# A helical minibinder against the pRiA4b ORF-3 family protein

An acidic surface built largely from loops poses an awkward chemical problem. Its carboxylates and exposed backbone groups are well solvated, so a binder must replace the water it displaces while also covering the nonpolar side chains scattered among them. This site on a bacterial plasmid pRiA4b ORF-3 family protein was such a surface. All structures and binding effects described here were computed, and none was measured.

Target sequence: MTKTAYQIQIALKGSKPKIWRRVLIPSGMLLSDLHYVIQIVMGWTNTHLHEFIHNGISYSEPDDEMLDGLDAEDSTSVKVFDLLEREKDSLIYEYDFGDSWEHQIILEKVLPATGGIQLPVCLDGKMNCPPEDSGGVWGYAEMLEILKQPERDEYEEYIDWLGDEFDPEYFDKDEVNQVLRGMKRFAEPEK

Starting binder sequence: MEEEIREAGDEYEEIVERMTRLYFERLEENAGSHYRLPITFEREYLRLLERAYEKYVSDLEEILR

Co-folded model of the target and the binder:
């Protein structure tokens, strides 16, 4: 019963260029904890509803008052290895039911978990994630186009909202991993 | 049967009332935010209302079978 690690790719569906992250996680991670990993690696603030979808079955947190009473399985009682068993198995994660940020999660590798590496850890990634509330992949593409056109009325609104220039190619793995290492929910118990 | 139908309707109405309250609370809490935010919240709300209705219909179909 060797502990195993999963290498997964998390890719924002419909993004061009592709916006993705590669993460190592314990295979026995709760699905609800994977939600927080995705939020961190995407740079989001967990201010919207989310769900996981696997084989047509929806998984979400039972304490979400907005989803209470809707048919969904409890993501706090399901482990990632219950849904992803073999390489190429996949899972859908949707964040923000208004903007519909849909991600494909693919199990890339099943690895022995070795001591000395704290999990979860981000291994790689590409492209900045769209700003929260930017209107889904279509709204984000529109934002990027308007940012090239300073004469547009919408340009000033985006600049005011963003606060600084937005770099669509920015990704810093070290920043992400610093946040992941600081999360209490991922901390190993002290010996 | 009639009790089950009534209970399904009561559950549906409770879900809709809660979703509506929470939607307006989110709009109020985020007043003056980015102009896309009210649109995002409205889309979310309408989508969740549709899910609630679909569950209600499904519950009725199960009862009436």
């Amino acid at each position: 019963m060797t502990k195993t690690a999963y290498q997964i790719q998390i890719a924002l569906k419909g993004s061009k260029p592709k916006i993705w992250r590669r993460v190592l996680i314990p295979s026995g991670m709760l699905l609800s904890d994977l939600h927080y990993v995705i939020q961190i690696v995407m740079g989001w603030t967990n201010t919207h509803l989310h769900e996981f979808i696997h084989n047509g079955i929806s998984y979400s947190e039972p304490d979400d008052e907005m989803l209470d009473g809707l048919d969904a399985e409890d993501s706090t009682s399901v482990k990632v290895f219950d849904l992803l068993e073999r390489e190429k198995d996949s899972l859908i994660y949707e964040y923000d039911f208004g903007d519909s940020w849909e991600h494909q999660i693919i199990l890339e590798k099943v690895l022995p978990a070795t001591g000395g590496i704290q999990l979860p850890v981000c291994l790689d990634g590409k492209m900045n994630c769209p700003p929260e509330d930017s209107g889904g992949v279509w709204g984000y593409a529109e934002m990027l186009e308007i940012l090239k056109q300073p004469e547009r009325d919408e340009y000033e609104e985006y600049i005011d909202w963003l606060g600084d220039e937005f770099d669509p190619e920015y990704f810093d793995k070290d920043e992400v991993n610093q946040v992941l290492r600081g999360m209490k929910r991922f901390a190993e118990p002290e010996k | 049967m009639e009790e089950e139908i009534r209970e399904a309707g009561d559950e549906y109405e409770e879900i809709v009332e809660r979703m509506t309250r929470l939607y307006f609370e989110r709009l109020e809490e985020n007043a003056g935010s980015h102009y896309r935010l009210p649109i995002t919240f409205e889309r979310e709300y309408l989508r969740l209302l549709e899910r609630a209705y679909e569950k209600y219909v499904s519950d009725l179909e199960e009862i009436l079978r």

The 65-residue binder laid two helices against the target. Each design added one mutation to the parent sequence, meaning the best sequence up to that point.

## The binder's arginines and the acidic surface

The first design changed binder Arg36 to Met, near the start of the second helix. The arginine had rested against target Ser134, formed a salt bridge with Glu142 and hydrogen-bonded to Tyr158. Predicted binding was essentially unchanged, and the mutation was not kept. Methionine only grazed target Asp133 and Gly135, which suggested that the arginine's polar contacts had been worth little, as is common near solvent.

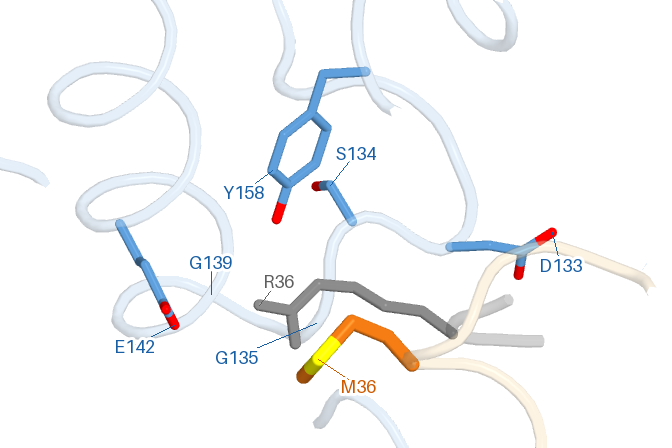
Binder Arg36 to Met, with the old side chain in gray, the new one in orange and target residues, including Asp133, Glu142 and Tyr158, in blue. Here and below, any dashes link polar atoms that lie close in one sampled model; the text counts only contacts that most of the models share.

In the first helix, binder Arg26 to Ser shortened a side chain that had hydrogen-bonded to target His48 and the backbone of Thr47. This brought neither a predicted gain nor a loss, so arginine stayed. Serine found no lasting partner, implying that these hydrogen bonds were also dispensable.

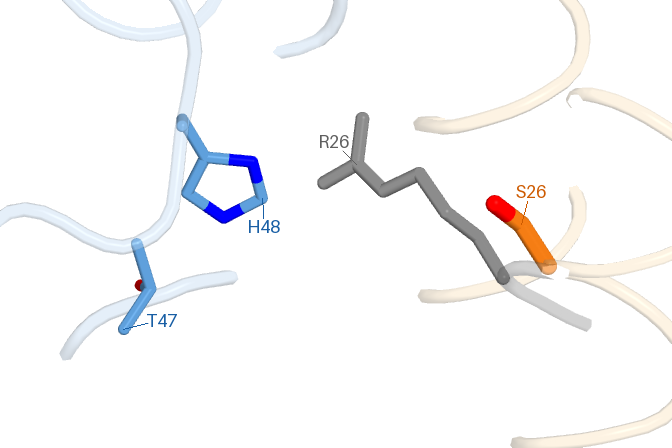
Binder Arg26 to Ser, beside target Thr47 and His48.

Binder Arg18 to Tyr replaced a first-helix residue that lay against target Glu65 and Asp68 and hydrogen-bonded to both backbones. The result was a predicted loss. The binder could no longer be placed reliably, leaving no new contacts to interpret. In this parent sequence, the arginine may have helped to settle the helix on the target.

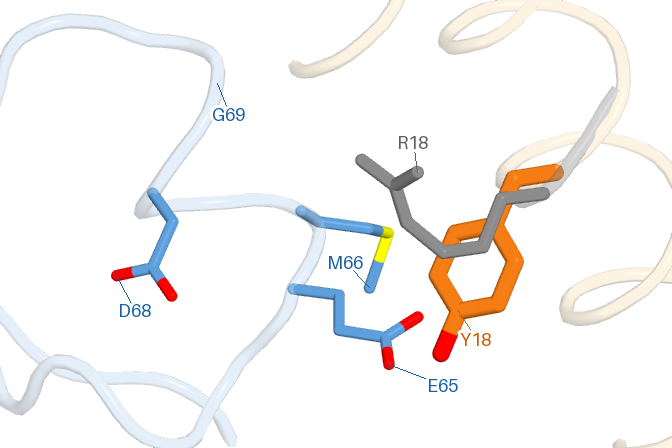
Binder Arg18 to Tyr, with target Glu65, Met66, Asp68 and Gly69.

Next came binder Arg43 to Lys, where the second helix leaned on target Gly98. It gave a predicted gain and became the parent sequence. Lysine kept that contact and added a salt bridge to target Asp99, which gave up its hydrogen bond to binder Thr40. Binder His34 and Arg36 also picked up contacts with target Asp133. The shorter side chain probably placed its charge better for this acidic loop.

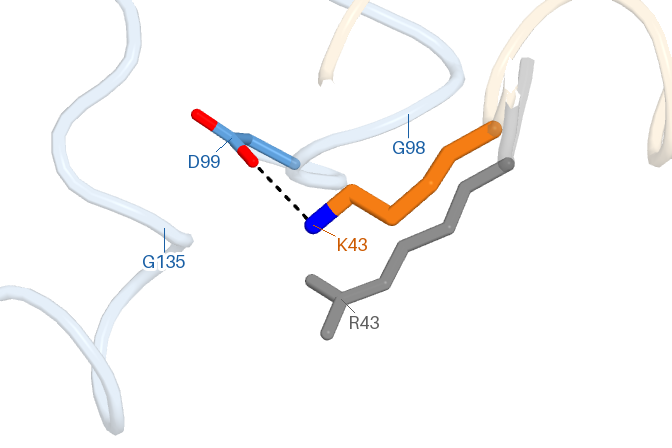
Binder Arg43 to Lys, near target Gly98 and Asp99.

## The Met66 patch and the target's Phe97 loop

Binder Met19 to Ile altered a first-helix residue nestled against target Met66 and Leu70. A predicted loss followed. Isoleucine only brushed Met66 and no longer reached Leu70, although binder Ile15 now did. A shorter side chain, branched close to the backbone, seemed less able than flexible methionine to span this nonpolar patch.

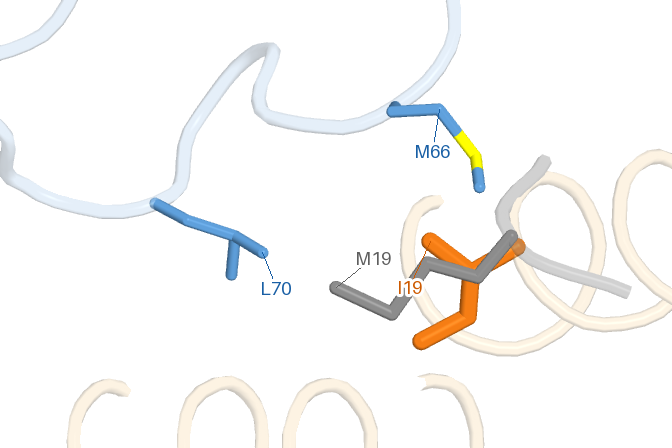
Binder Met19 to Ile, opposite target Met66 and Leu70.

Binder Lys43 to His exchanged the amine paired with target Asp99, on a side chain touching Gly98, for an imidazole. The design showed a predicted loss, and lysine was retained. Histidine still touched Gly98 but made no salt bridge, and binder Thr40 regained its bond to Asp99. Being short and mostly uncharged, histidine presumably could not supply what lysine had.

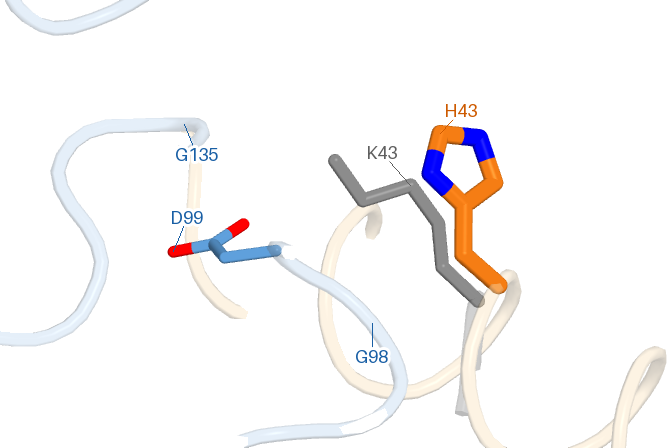
Binder Lys43 to His, with target Gly98, Asp99 and Gly135.

One position along, binder Glu44 to Leu removed a carboxylate that sat near the like charge of target Asp96. The glutamate had lain against target Leu49 and Phe97 and hydrogen-bonded to their backbones. The predicted loss was large, and no dependable bound arrangement emerged. Leucine's side chain cannot accept hydrogen bonds, so the likeliest reading was that bridging two target loops outweighed any repulsion from Asp96.

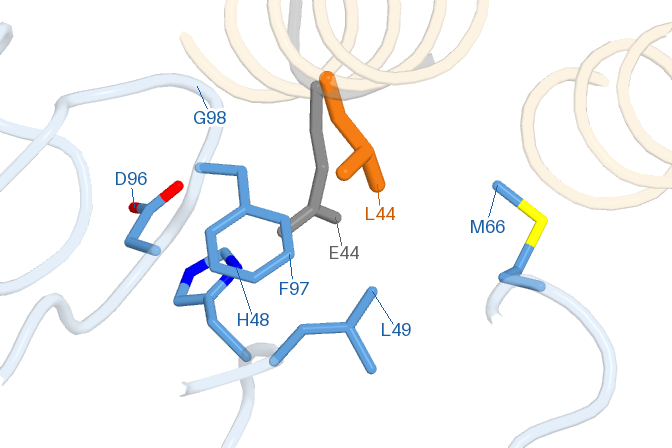
Binder Glu44 to Leu, among target His48, Leu49, Asp96 and Phe97.

## Around the binder's turn and along its first helix

Binder Pro38 to Leu changed a residue early in the second helix that had no persistent contact with the target. A predicted gain made this the new parent sequence, with Lys43 carried along. Leucine stayed clear of the target too, while binder Leu37 took over from His34 and Arg36 against target Asp133. These shifts did not readily explain the gain; replacing proline may have let the helix adopt a more favorable shape.

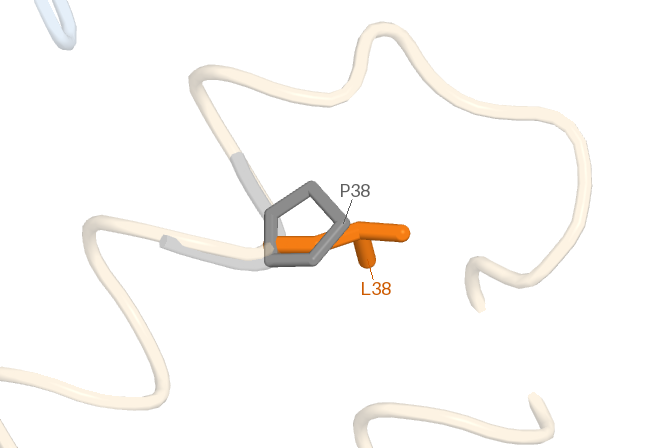
Binder Pro38 to Leu, with no target residue near enough to be drawn.

With binder Leu22 to Gln, a polar amide replaced a first-helix side chain lying on target Glu65 and Met66. The prediction hardly moved, and leucine remained. Glutamine preserved both contacts and hydrogen-bonded to Glu65, but binder Met19 lost touch with Met66. The new bond perhaps only repaid that lost packing and the cost of desolvating the amide.

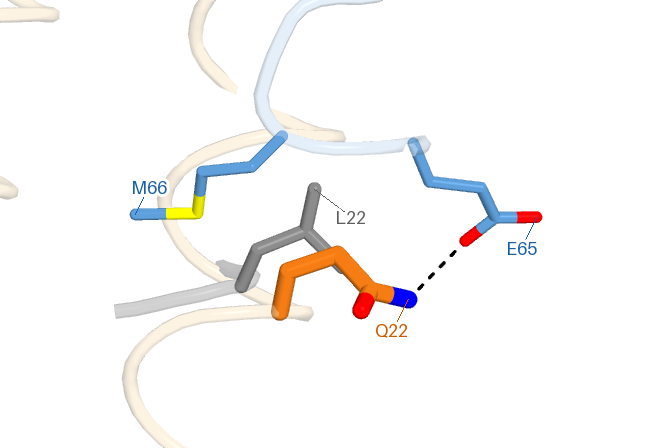
Binder Leu22 to Gln, against target Glu65 and Met66.

In the loop between the helices, binder His34 to Arg replaced a ring that rested on target Trp161. This produced a predicted loss. Arginine still reached Trp161, and binder Arg36 gained a hydrogen bond to target Tyr158, but binder Glu44 lost its bond to the backbone of target Phe97. The cost may therefore have come from a shift in how the second helix sat.

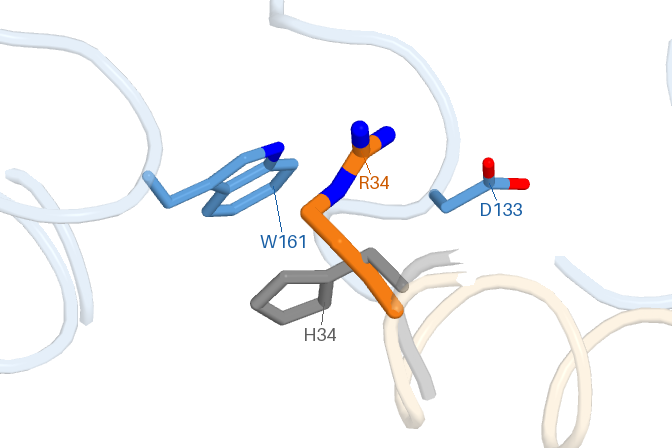
Binder His34 to Arg, near target Asp133 and Trp161.

Binder Glu11 to Asn removed a negative charge from a first-helix position that only skimmed target Gly69. The predicted effect was neutral, and the parent sequence stood. Asparagine made no stable contact. A salt bridge appeared between binder Lys55 and target Asp71 as another disappeared between binder Arg21 and target Glu65, possibly an even exchange.

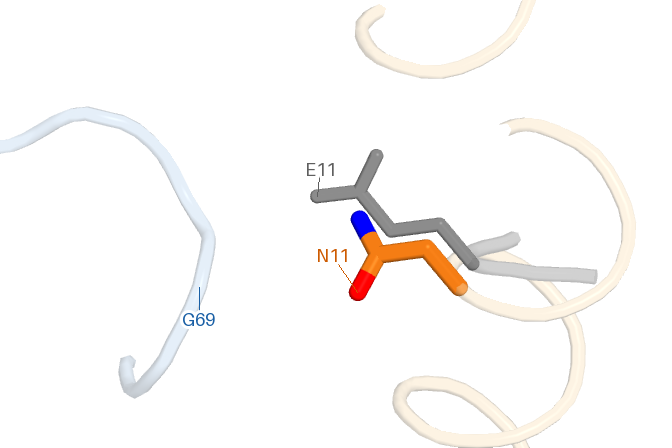
Binder Glu11 to Asn, beside target Gly69.

## Target Tyr158, Trp161 and Asp133

Binder Arg36 to Tyr put an aromatic ring where the arginine now lay against target Tyr158 and Trp161. A large predicted loss resulted. Tyrosine touched the same two rings, yet binder Glu44 lost its backbone hydrogen bonds to both target Leu49 and Phe97. Since flexible methionine had been tolerated in the starting sequence, rigid bulk displacing the helix seemed a likelier cause than the missing charge.

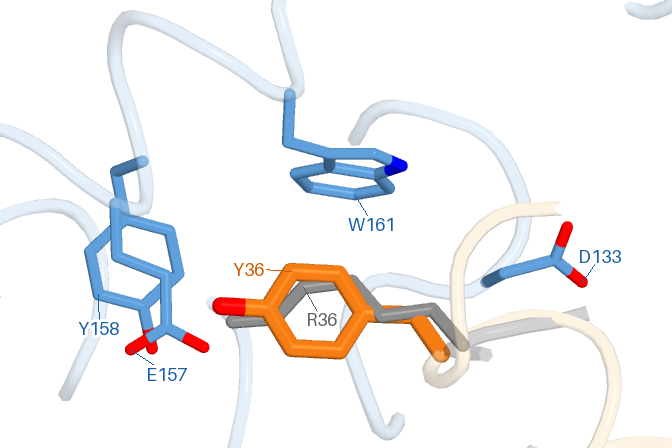
Binder Arg36 to Tyr, with target Asp133, Glu157, Tyr158 and Trp161.

Next door, binder Leu37 to Ile moved the branch point of a side chain in contact with target Asp133. The outcome was a predicted loss. Isoleucine maintained the contact, and binder Arg51 gained one with target Leu70, but binder Glu44 again lost both backbone bonds. Even an isomer, it appeared, could disturb the fit two helical turns away.

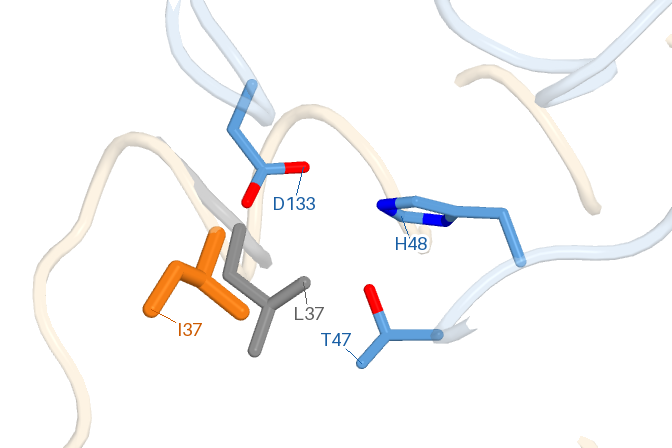
Binder Leu37 to Ile, near target Thr47, His48 and Asp133.

## Target His48 and the segment around Met66

Binder Tyr23 to His placed a smaller ring at a first-helix position that made only glancing contact with target Met66. This was a predicted gain, and His23 joined Leu38 and Lys43 in the parent sequence. Histidine itself still scarcely reached Met66. However, binder Arg26 now met target Met66, binder Phe41 met target Thr47, and binder Glu44 hydrogen-bonded to target His48. Binder Met19 and Arg21 let go of target Met66 and Glu65, respectively. The smaller ring may have allowed its neighbors to settle closer.

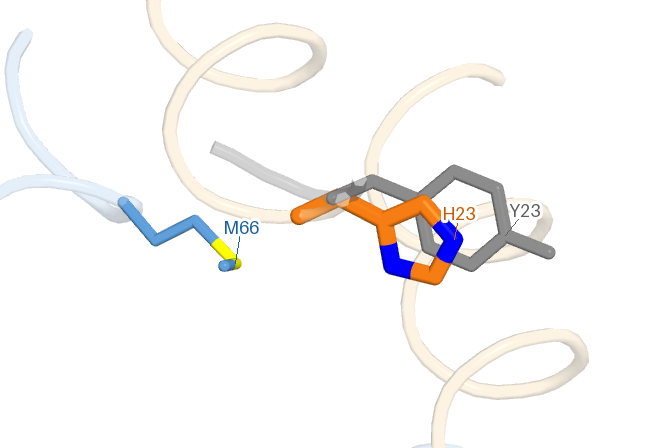
Binder Tyr23 to His, beside target Met66.

Binder Arg26 to Leu made the side chain now touching target Met66 shorter and wholly nonpolar. Predicted binding stayed level, and the mutation was dropped. Leucine held no consistent contact, while binder Met19 returned to Met66. As with serine, the result suggested that this position contributed little.

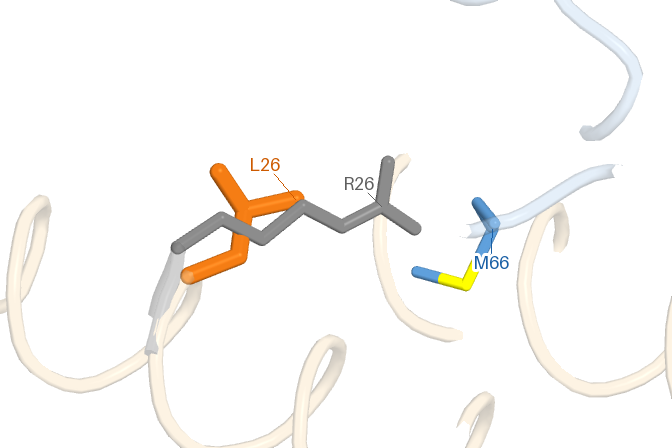
Binder Arg26 to Leu, with target Met66.

Within the second helix, binder Phe41 to Pro removed a ring that covered target Thr47 and His48. The design suffered a large predicted loss. Proline did not engage the target, and binder Thr40 lost its contact with target His48 and its hydrogen bond to Asp133. Both the missing ring and proline's disruption of helical hydrogen bonding probably mattered, though this design could not separate them.

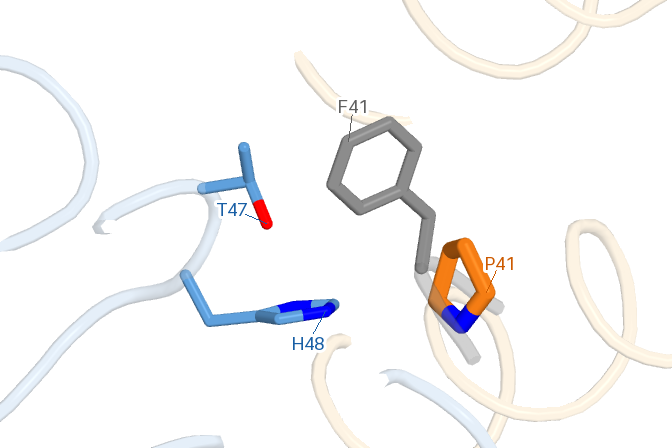
Binder Phe41 to Pro, opposite target Thr47 and His48.

Binder Arg18 to Tyr was then repeated in the current parent sequence, where arginine touched target Asp68 and still bonded to the backbones of Glu65 and Asp68. This time there was no appreciable predicted change, and arginine was kept. Tyrosine lay against both residues and hydrogen-bonded to Glu65, while binder Met19 lost target Leu70. The mutations accumulated since the earlier attempt may have steadied the complex enough to tolerate the exchange.

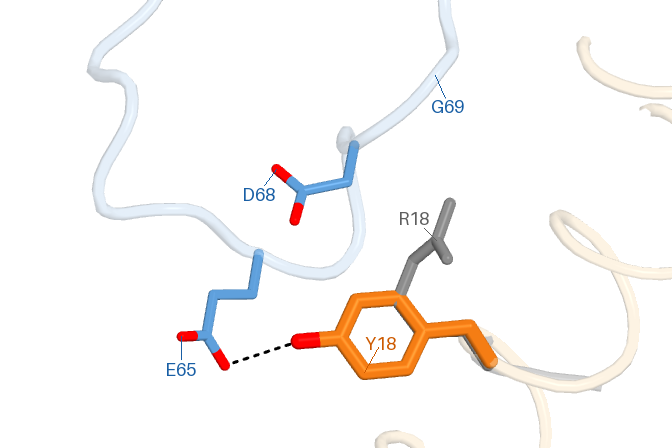
Binder Arg18 to Tyr, alongside target Glu65, Asp68 and Gly69.

## The interface as a whole

The best design combined binder Tyr23 to His, Pro38 to Leu and Arg43 to Lys. It showed a large predicted gain over the start and a confidently modelled interface.

Final binder sequence: MEEEIREAGDEYEEIVERMTRLHFERLEENAGSHYRLLITFEKEYLRLLERAYEKYVSDLEEILR

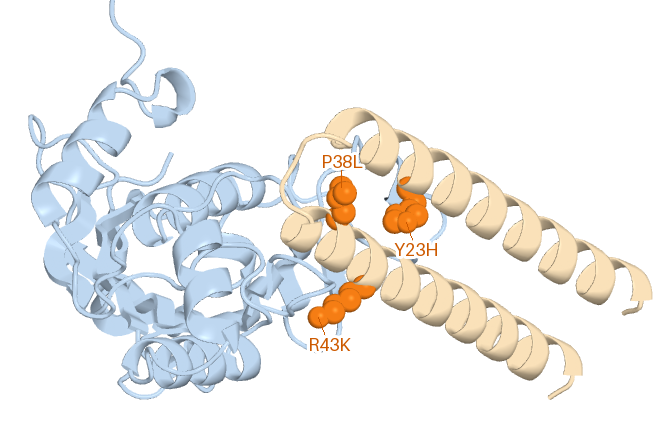
The final complex, with the target in pale blue, the binder in pale orange and side chains that differ from the start as orange spheres.

Above all, the predictions favored a well-seated second helix, with a carboxylate at binder position 44 bonding to target His48 and the backbones of Leu49 and Phe97. Every design that lost either backbone bond showed a predicted loss. Nearby, they favored the binder's aromatic Phe41 over proline, Leu37 over isoleucine, and Lys43 over arginine or histidine, although the lysine's salt bridge was absent from the final model. Binder Arg47 and Arg51 paired with target Glu94 and Glu51, and binder Leu48 covered target Leu49, Met66 and Phe97, but these three positions were never varied.

Elsewhere on the binder, the predictions favored a long, flexible nonpolar side chain at 19 and histidine at 34, along with histidine at 23 and leucine at 38, two positions that seemed to act indirectly. Positions 11, 22 and 26 tolerated the changes tried, while tolerance at 18 depended on the surrounding sequence. The changes they disfavored were branching near the backbone at 19 or 37, a rigid ring at 36, proline at 41, and a nonpolar replacement for Glu44, however out of place that acid looked against an acidic target.